# Shaping a minibinder for a YafQ family toxin

A phenylalanine sits in a loop of our target, its greasy ring flanked by small and polar neighbours. The protein is a YafQ family toxin from a type II toxin-antitoxin system of Fibrobacter sp., and the sequence used here may cover just one domain. Its partner is a 70-residue minibinder. Every structure and outcome below is computed, and none has been checked at the bench.

Target sequence: MVYELIKTSRFKAGVKLARKRGLDISLLENVIEKLRLDQPLEAKHRNHELTGNFKGVWECHIQPDWLLLYLKKIFPTANHKSICFHYASHAY

Starting binder: LPTTKQKTFTVTSKGKDYDVALVTYEDEEGDERYSIAVKEKGADLVNTVATAVTPENAAEKIRELIKELQ

Modelled complex:
């Protein structure tokens, strides 16, 4: 099943900043494509769901200090699912 | 298999509650590393994140992130 992509304003700002800093955006795009296709990420990306009051938020590492946060939504009655890329920040 | 540990907790500062997620993982060289996510309590979306290289650095980052939200 393929996810519809939703990109928030905060995500877009994070991508713009990453591009300005000379980070390789193709690395981010490759991870996003795998997530869109509901494919498992390689272990190096350390993909995991947060717990407790963060349940439902997923976090992975594009690179060690480059974090991608996203949410998955499934709409069974509409036979539809979306993935919302919430935040992409290089934390150095 | 990479080992990942999470601690989630709430910090109260200046009359507001903040949820914190602290994720501990090993880098490729086997050294412990940390990622941090912070949001206001009750928010659906994470407000800000950081990474850290020691537990002391992680504690410092948590304080800094909360201050940014105030």
């Amino acid at each position: 099943m393929v996810y519809e992509l939703i990109k928030t304003s905060r995500f877009k700002a994070g991508v713009k900043l990453a591009r300005k800093r000379g980070l390789d955006i193709s690395l981010l795009e490759n991870v996003i494509e795998k997530l869109r296709l509901d494919q498992p990420l390689e272990a190096k990306h350390r993909n995991h769901e947060l717990t407790g009051n963060f349940k439902g938020v997923w976090e992975c590492h594009i690179q060690p200090d480059w974090l991608l946060l996203y949410l998955k939504k499934i709409f069974p009655t509409a036979n539809h699912k979306s993935i919302c890329f919430h935040y992409a920040s290089h934390a150095y | 298999l990479p080992t990942t540990k999470q601690k989630t907790f709430t910090v109260t500062s200046k009359g507001k509650d903040y949820d914190v997620a602290l994720v501990t993982y090993e880098d490729e060289e086997g050294d412990e590393r940390y990622s941090i996510a912070v949001k206001e309590k009750g928010a659906d979306l994470v407000n800000t994140v950081a990474t850290a290289v020691t537990p002391e650095n992680a504690a410092e980052k948590i304080r800094e992130l909360i201050k940014e939200l105030q």

That phenylalanine is the target's F54. In the starting model, the binder lays four strands and a loop across it and the neighbouring sheet, which offers leucines L67 and L69 beside the polar E59 and H61. Each design mutates the best binder so far, which I call the working design.

## 1. S35->T

Relative to the starting binder, S35->T is predicted to strengthen the association with the target. Serine on the binder's third strand hydrogen bonds to the target's E59. Threonine keeps that bond and also packs against the target's L67. Its extra methyl group probably suits this border between polar and greasy surface, and threonine is comfortable in strands. T35 enters the working design.

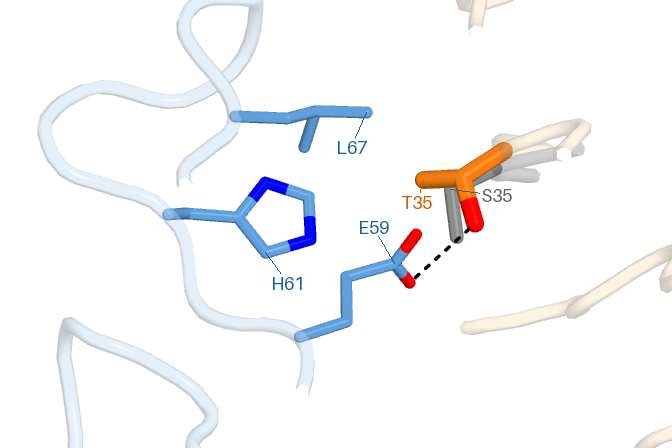
S35->T near the target's E59, H61 and L67, with the old side chain gray, the new one orange and target residues blue. The close-ups each come from a single predicted structure, whose polar contacts are dashed; some don't hold up in repeat predictions, and the text doesn't count them.

## 2. E26->Q

In the E26->Q variant, predicted recognition of the target is about equal to that of the working design. This second-strand residue bonds to the target's R46 through its backbone, which glutamine does equally well, so the charge seems dispensable. A new hydrogen bond from the binder's K61 to the backbone of the target's Y92 brings no clear benefit. E26 stays.

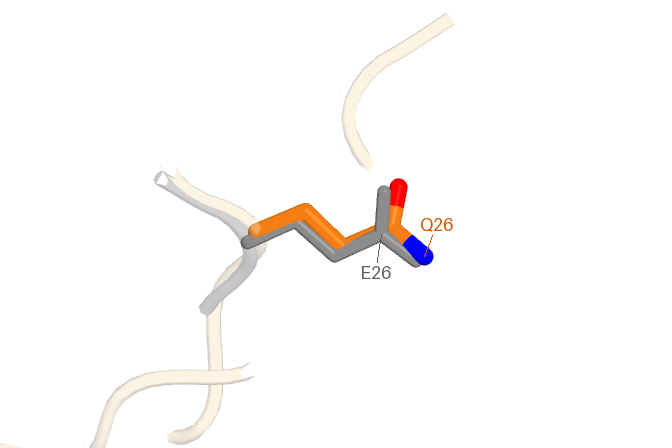
E26->Q on the binder, with no target residue near enough to draw.

## 3. Q6->N

Benchmarked against the working design, Q6->N ranks lower for predicted binding. From the first strand, glutamine hydrogen bonds to the backbone of the target's E49 and T51 and to the T51 side chain, while packing on L50 and T51. Asparagine retains only the packing on T51. It has the same amide on a stalk one carbon shorter, which apparently leaves it out of reach. Q6 remains.

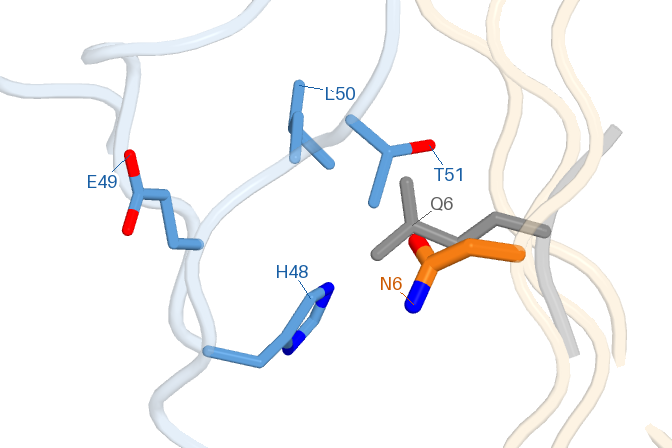
Q6->N beside the target's H48, E49, L50 and T51.

## 4. V46->A

My guess from the models is that V46->A weakens binding. Valine in the binder's loop rests against the target's F54, L69 and H86, and its backbone bonds to H86. Alanine makes no lasting contact at all. Even the backbone bond goes, suggesting that the branched side chain helps seat the loop. The valine is kept.

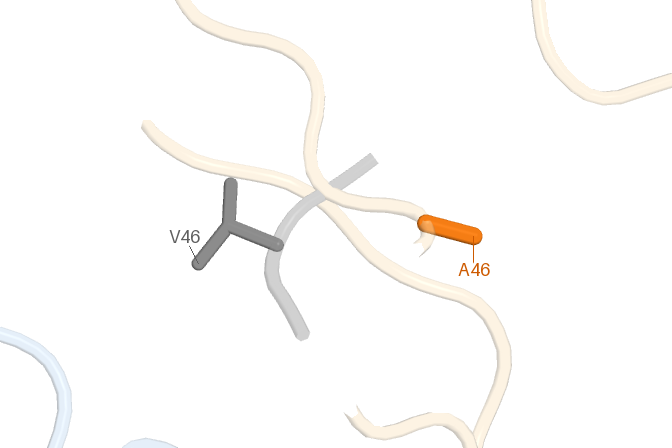
V46->A on the binder, with no target residue within drawing range.

## 5. A37->M

A37->M weakens the modelled association compared with the working design. The third-strand alanine only grazes the target's L50, F54 and L69, whereas methionine packs on L50, E59 and L69. The binder's Y25 also gains a bond to the backbone of the target's P64.

However, the binder's T35 loses its bond to E59, and its V49 comes off L69. The long side chain probably crowds its neighbours, so filling an apparent gap has a cost. A37 stays.

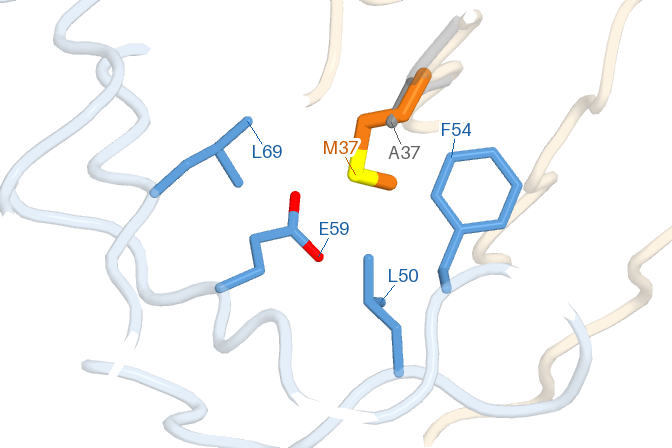
A37->M among the target's L50, F54, E59 and L69.

## 6. D19->E and K39->E

With D19->E and K39->E together, predicted recognition is far poorer than in the working design. The original residues, on the second and third strands, both pack on the target's N53 and F54, and D19 hydrogen bonds to N53. The variant cannot be placed reliably on the target, leaving no new contacts to read. Two nearby negative charges may repel each other, but neither mutation can be blamed alone. Both are dropped.

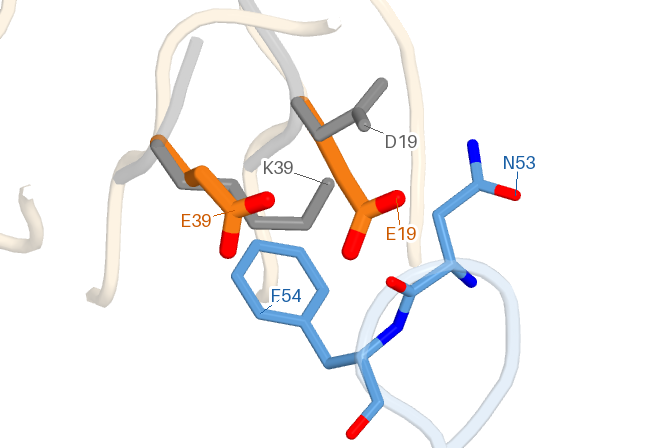
D19->E and K39->E with the target's N53 and F54.

## 7. Y25->R

The Y25->R variant ranks far below the working design for predicted binding. Tyrosine on the second strand packs against the target's R46 and H61. Arginine touches H61 and L67 instead, and the binder shifts. Its E26 loses the backbone bond to R46, while its L45 and V46 leave the target's H86 and L69, respectively.

New contacts, including a salt bridge from the binder's D44 to the target's K73, do not compensate. A flat ring plausibly suits the arginine and histidine here better than a flexible, positive chain. Y25 is retained.

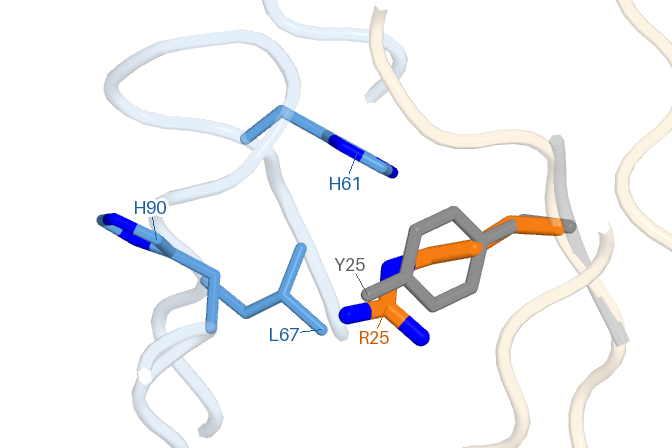
Y25->R near the target's H61, L67 and H90.

## 8. T8->P

I expect T8->P to weaken binding, going by the prediction. The first-strand threonine only brushes the target's T51, G52 and F54, while proline packs on T51 and G52. That added contact does not explain the decline. Proline lacks a backbone NH and fits poorly in strands, so the cost may lie within the binder. The mutation is discarded.

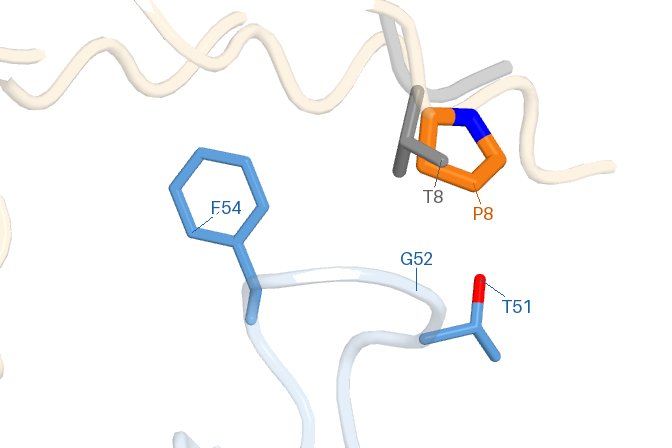
T8->P beside the target's T51, G52 and F54.

## 9. D19->Y and A21->D

Together, D19->Y and A21->D greatly weaken the predicted association. In the working design, both second-strand residues lie against the target's F54, and D19 also bonds to N53. The variant has no dependable docked structure. Aspartate may be hard to bury against a phenyl ring, and tyrosine may be too bulky, but this pair cannot separate those explanations. Neither mutation is kept.

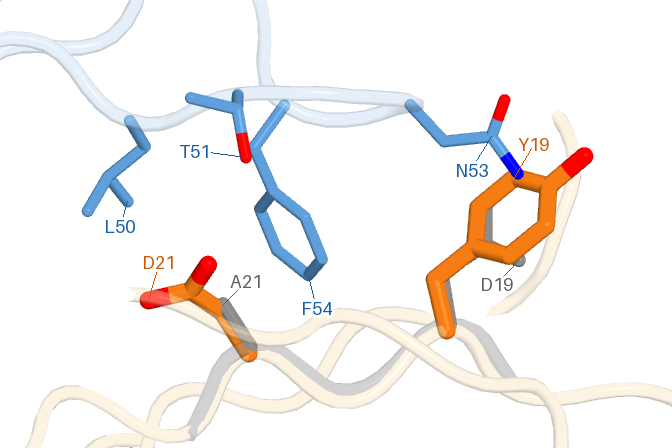
D19->Y and A21->D with the target's L50, T51, N53 and F54.

## 10. Y25->S

In the Y25->S variant, computed recognition is far poorer than in the working design. Serine offers a hydroxyl without the ring that lies against the target's R46 and H61, and the model finds no convincing placement for the binder. Taken with the arginine result, this suggests that the broad aromatic surface matters. Y25 stays.

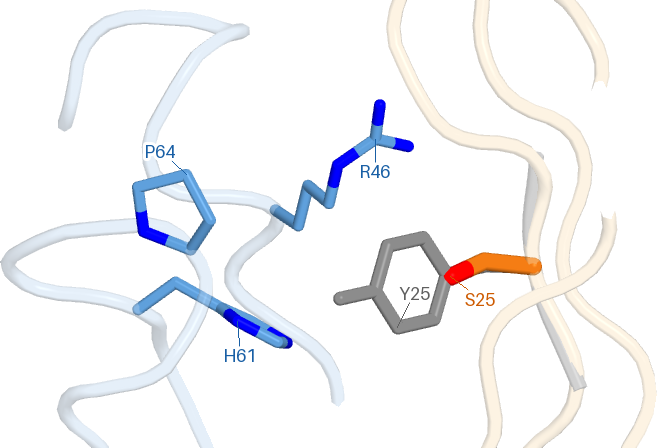
Y25->S near the target's R46, H61 and P64.

## 11. A52->V

Benchmarked against the working design, A52->V ranks higher for predicted binding. Alanine on the fourth strand has no persistent contact, while valine reaches the target's D65 and L67.

The binder also shifts. Its L45 trades the target's H86 for F54 and V57, and its V46 trades F54 and L69 for L71. The gain could come from valine's added surface, its preference for strands or the reseated loop. V52 joins T35 in the working design.

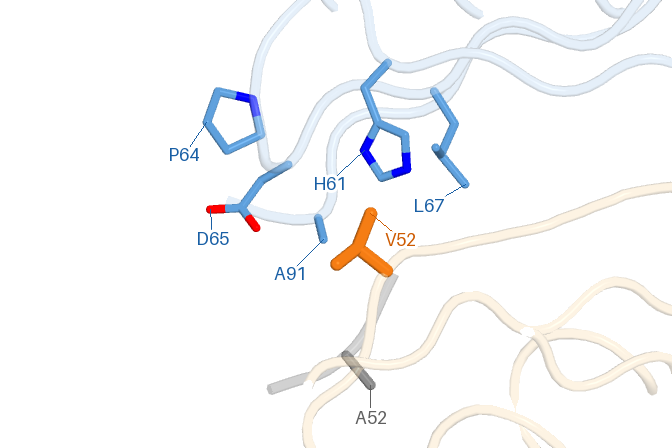
A52->V near the target's H61, P64, D65, L67 and A91.

## 12. T8->E and D19->N

My reading of the models is that T8->E with D19->N strengthens binding. Threonine at position 8 scarcely meets the target's T51. Glutamate hydrogen bonds to both the backbone and side chain of N53 and packs on F54. At position 19, asparagine keeps the packing on N53 and F54 but lacks aspartate's bond to N53.

Elsewhere, the binder's A37 settles against F54, its Q6 loses the target's E49 and L50, and its V23 leaves H48. Glutamate's reach seems well suited to this loop, though this design alone cannot divide the credit. Both mutations are carried forward.

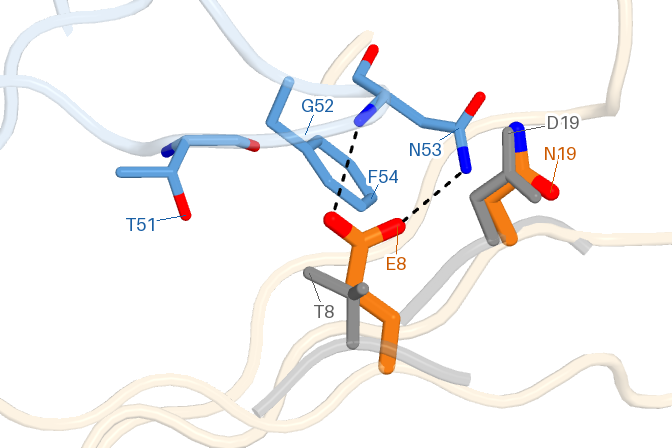
T8->E and D19->N along the target's T51, G52, N53 and F54.

## 13. N47->L

Relative to the working design, N47->L sharply weakens the predicted association. The loop asparagine makes only glancing contact with the target's R10, and leucine packs against it. Meanwhile, the binder's L45 loses the target's F54, V57 and L71. The binder's E8 and K39 add packing on the target's G52 and N53, but a greasy residue here appears to unseat a more valuable part of the loop. N47 remains.

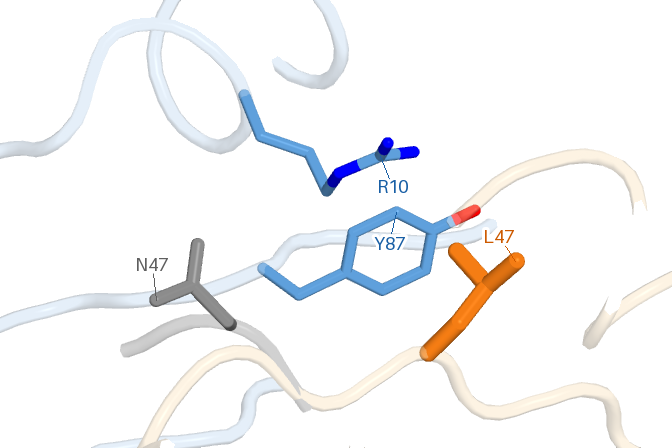
N47->L beside the target's R10 and Y87.

## 14. N47->E

With N47->E, predicted recognition roughly matches that of the working design. Glutamate turns the faint contact with the target's R10 into a salt bridge. Such pairs often gain little at a surface, because both charges must give up some water. The position seems to tolerate a polar replacement without rewarding it, and N47 stays.

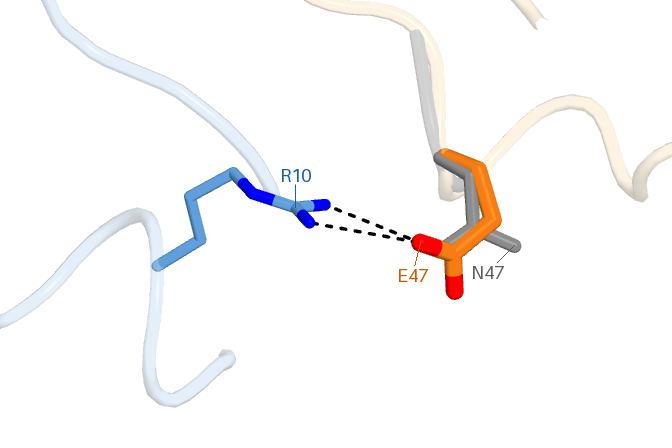
N47->E facing the target's R10.

## 15. L45->F and T48->R

The variant carrying L45->F and T48->R ranks far below the working design for predicted binding. Leucine in the binder's loop packs on the target's F54, G56, V57 and L71, while phenylalanine keeps only L71. Threonine touches F54 and L69, and arginine touches F54 and V57.

The binder's V46 also loses L71 and H86, and its E68 stops packing on the target's Y87. The larger pair probably fits this greasy patch poorly, though their separate effects are unknown. Both are dropped.

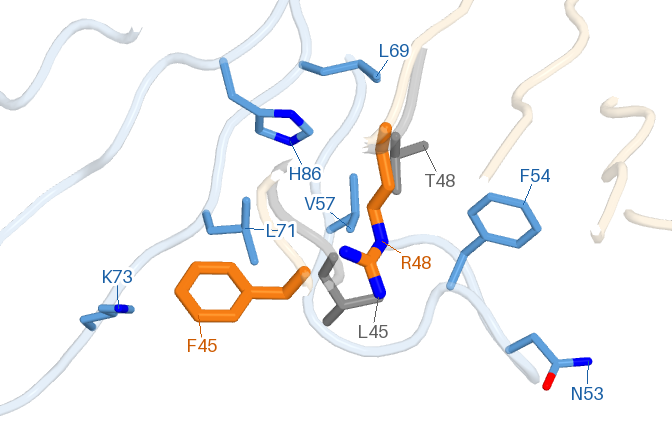
L45->F and T48->R among the target's N53, F54, V57, L69, L71, K73 and H86.

## 16. D27->Q

My guess from the prediction is that D27->Q leaves binding about unchanged. The second-strand aspartate just skims the target's R46, and glutamine has no consistent contact. The binder's E26 loses its backbone bond to R46, while its P2, Y25 and R33 pick up the target's R46, H48 and D65, respectively. These exchanges seem to cancel, and D27 stays.

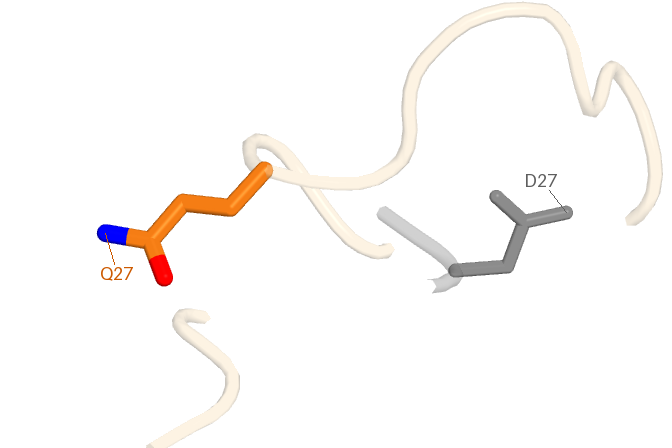
D27->Q on the binder, with no target residue close enough to show.

## 17. T35->Y

Relative to the working design, T35->Y barely alters the modelled association. Threonine bonds to the target's E59 and packs on E59 and L67. Tyrosine keeps that packing, adds H48 and H61, and hydrogen bonds to H48 instead. However, the binder's Y25 comes off the target's R46, which may offset the added surface. T35 is retained.

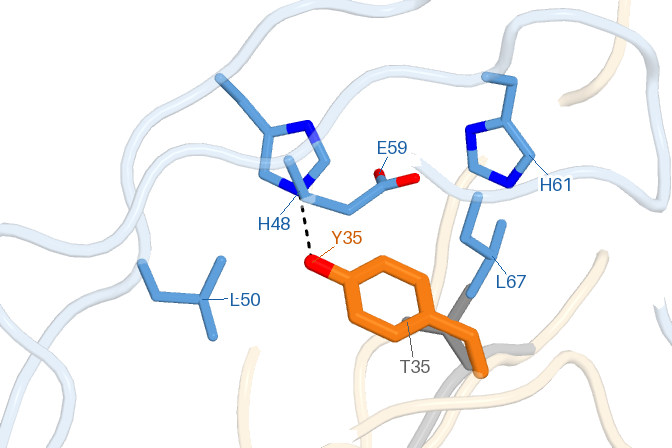
T35->Y among the target's H48, L50, E59, H61 and L67.

## 18. N19->D

In the N19->D variant, predicted recognition is about equal to that of the working design. Both residues pack on the target's N53 and F54, and the restored aspartate does not recover its old hydrogen bond. This reversal leaves E8 in place, so it points to T8->E as the main source of the gain in design 12. N19 stays.

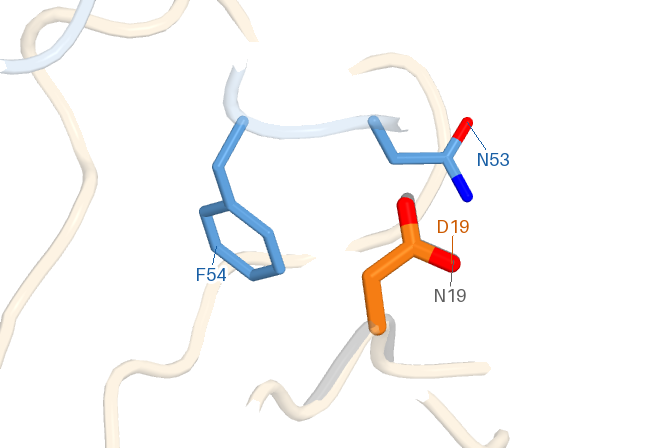
N19->D next to the target's N53 and F54.

## What this target wants

The best binder is design 12, carrying T8->E, D19->N, S35->T and A52->V. Its modelled interface is confident, and it ranks far above the start for predicted binding.

Final binder: LPTTKQKEFTVTSKGKDYNVALVTYEDEEGDERYTIAVKEKGADLVNTVATVVTPENAAEKIRELIKELQ

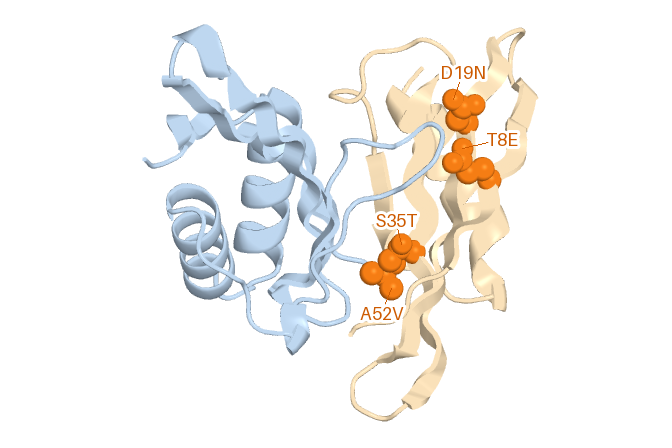
The final complex, with the target pale blue, the binder pale orange and side chains that differ from the start as orange spheres.

The predictions favor surrounding the target's F54 with well-fitted side chains. Binder residues E8, N19, A21, A37, K39, L45 and T48 all touch it. Along the same target loop, polar groups need reach: glutamine at binder position 6 for T51, and glutamate at 8 for N53. Position 19 accepts asparagine or aspartate once E8 is present.

On the target's sheet, the models favor moderate, branched residues, with binder L45 and V46 over L71 and T35 against E59 and L67, although tyrosine does about as well at 35. Valine is preferred over alanine at 52, by the target's D65. Binder position 25 does best with its tyrosine ring against the target's R46 and H61.

The predictions argue against shortening binder Q6 or V46, replacing Y25 with arginine or serine, and putting proline at 8, methionine at 37 or leucine at 47. They also disfavor the bulky pair at 45 and 48, and the acidic or bulky pairs tried at 19 with 21 or 39. Charge changes at 26, 27 and 47 offer little. A new contact seems most useful when the rest of the interface can still sit well around it.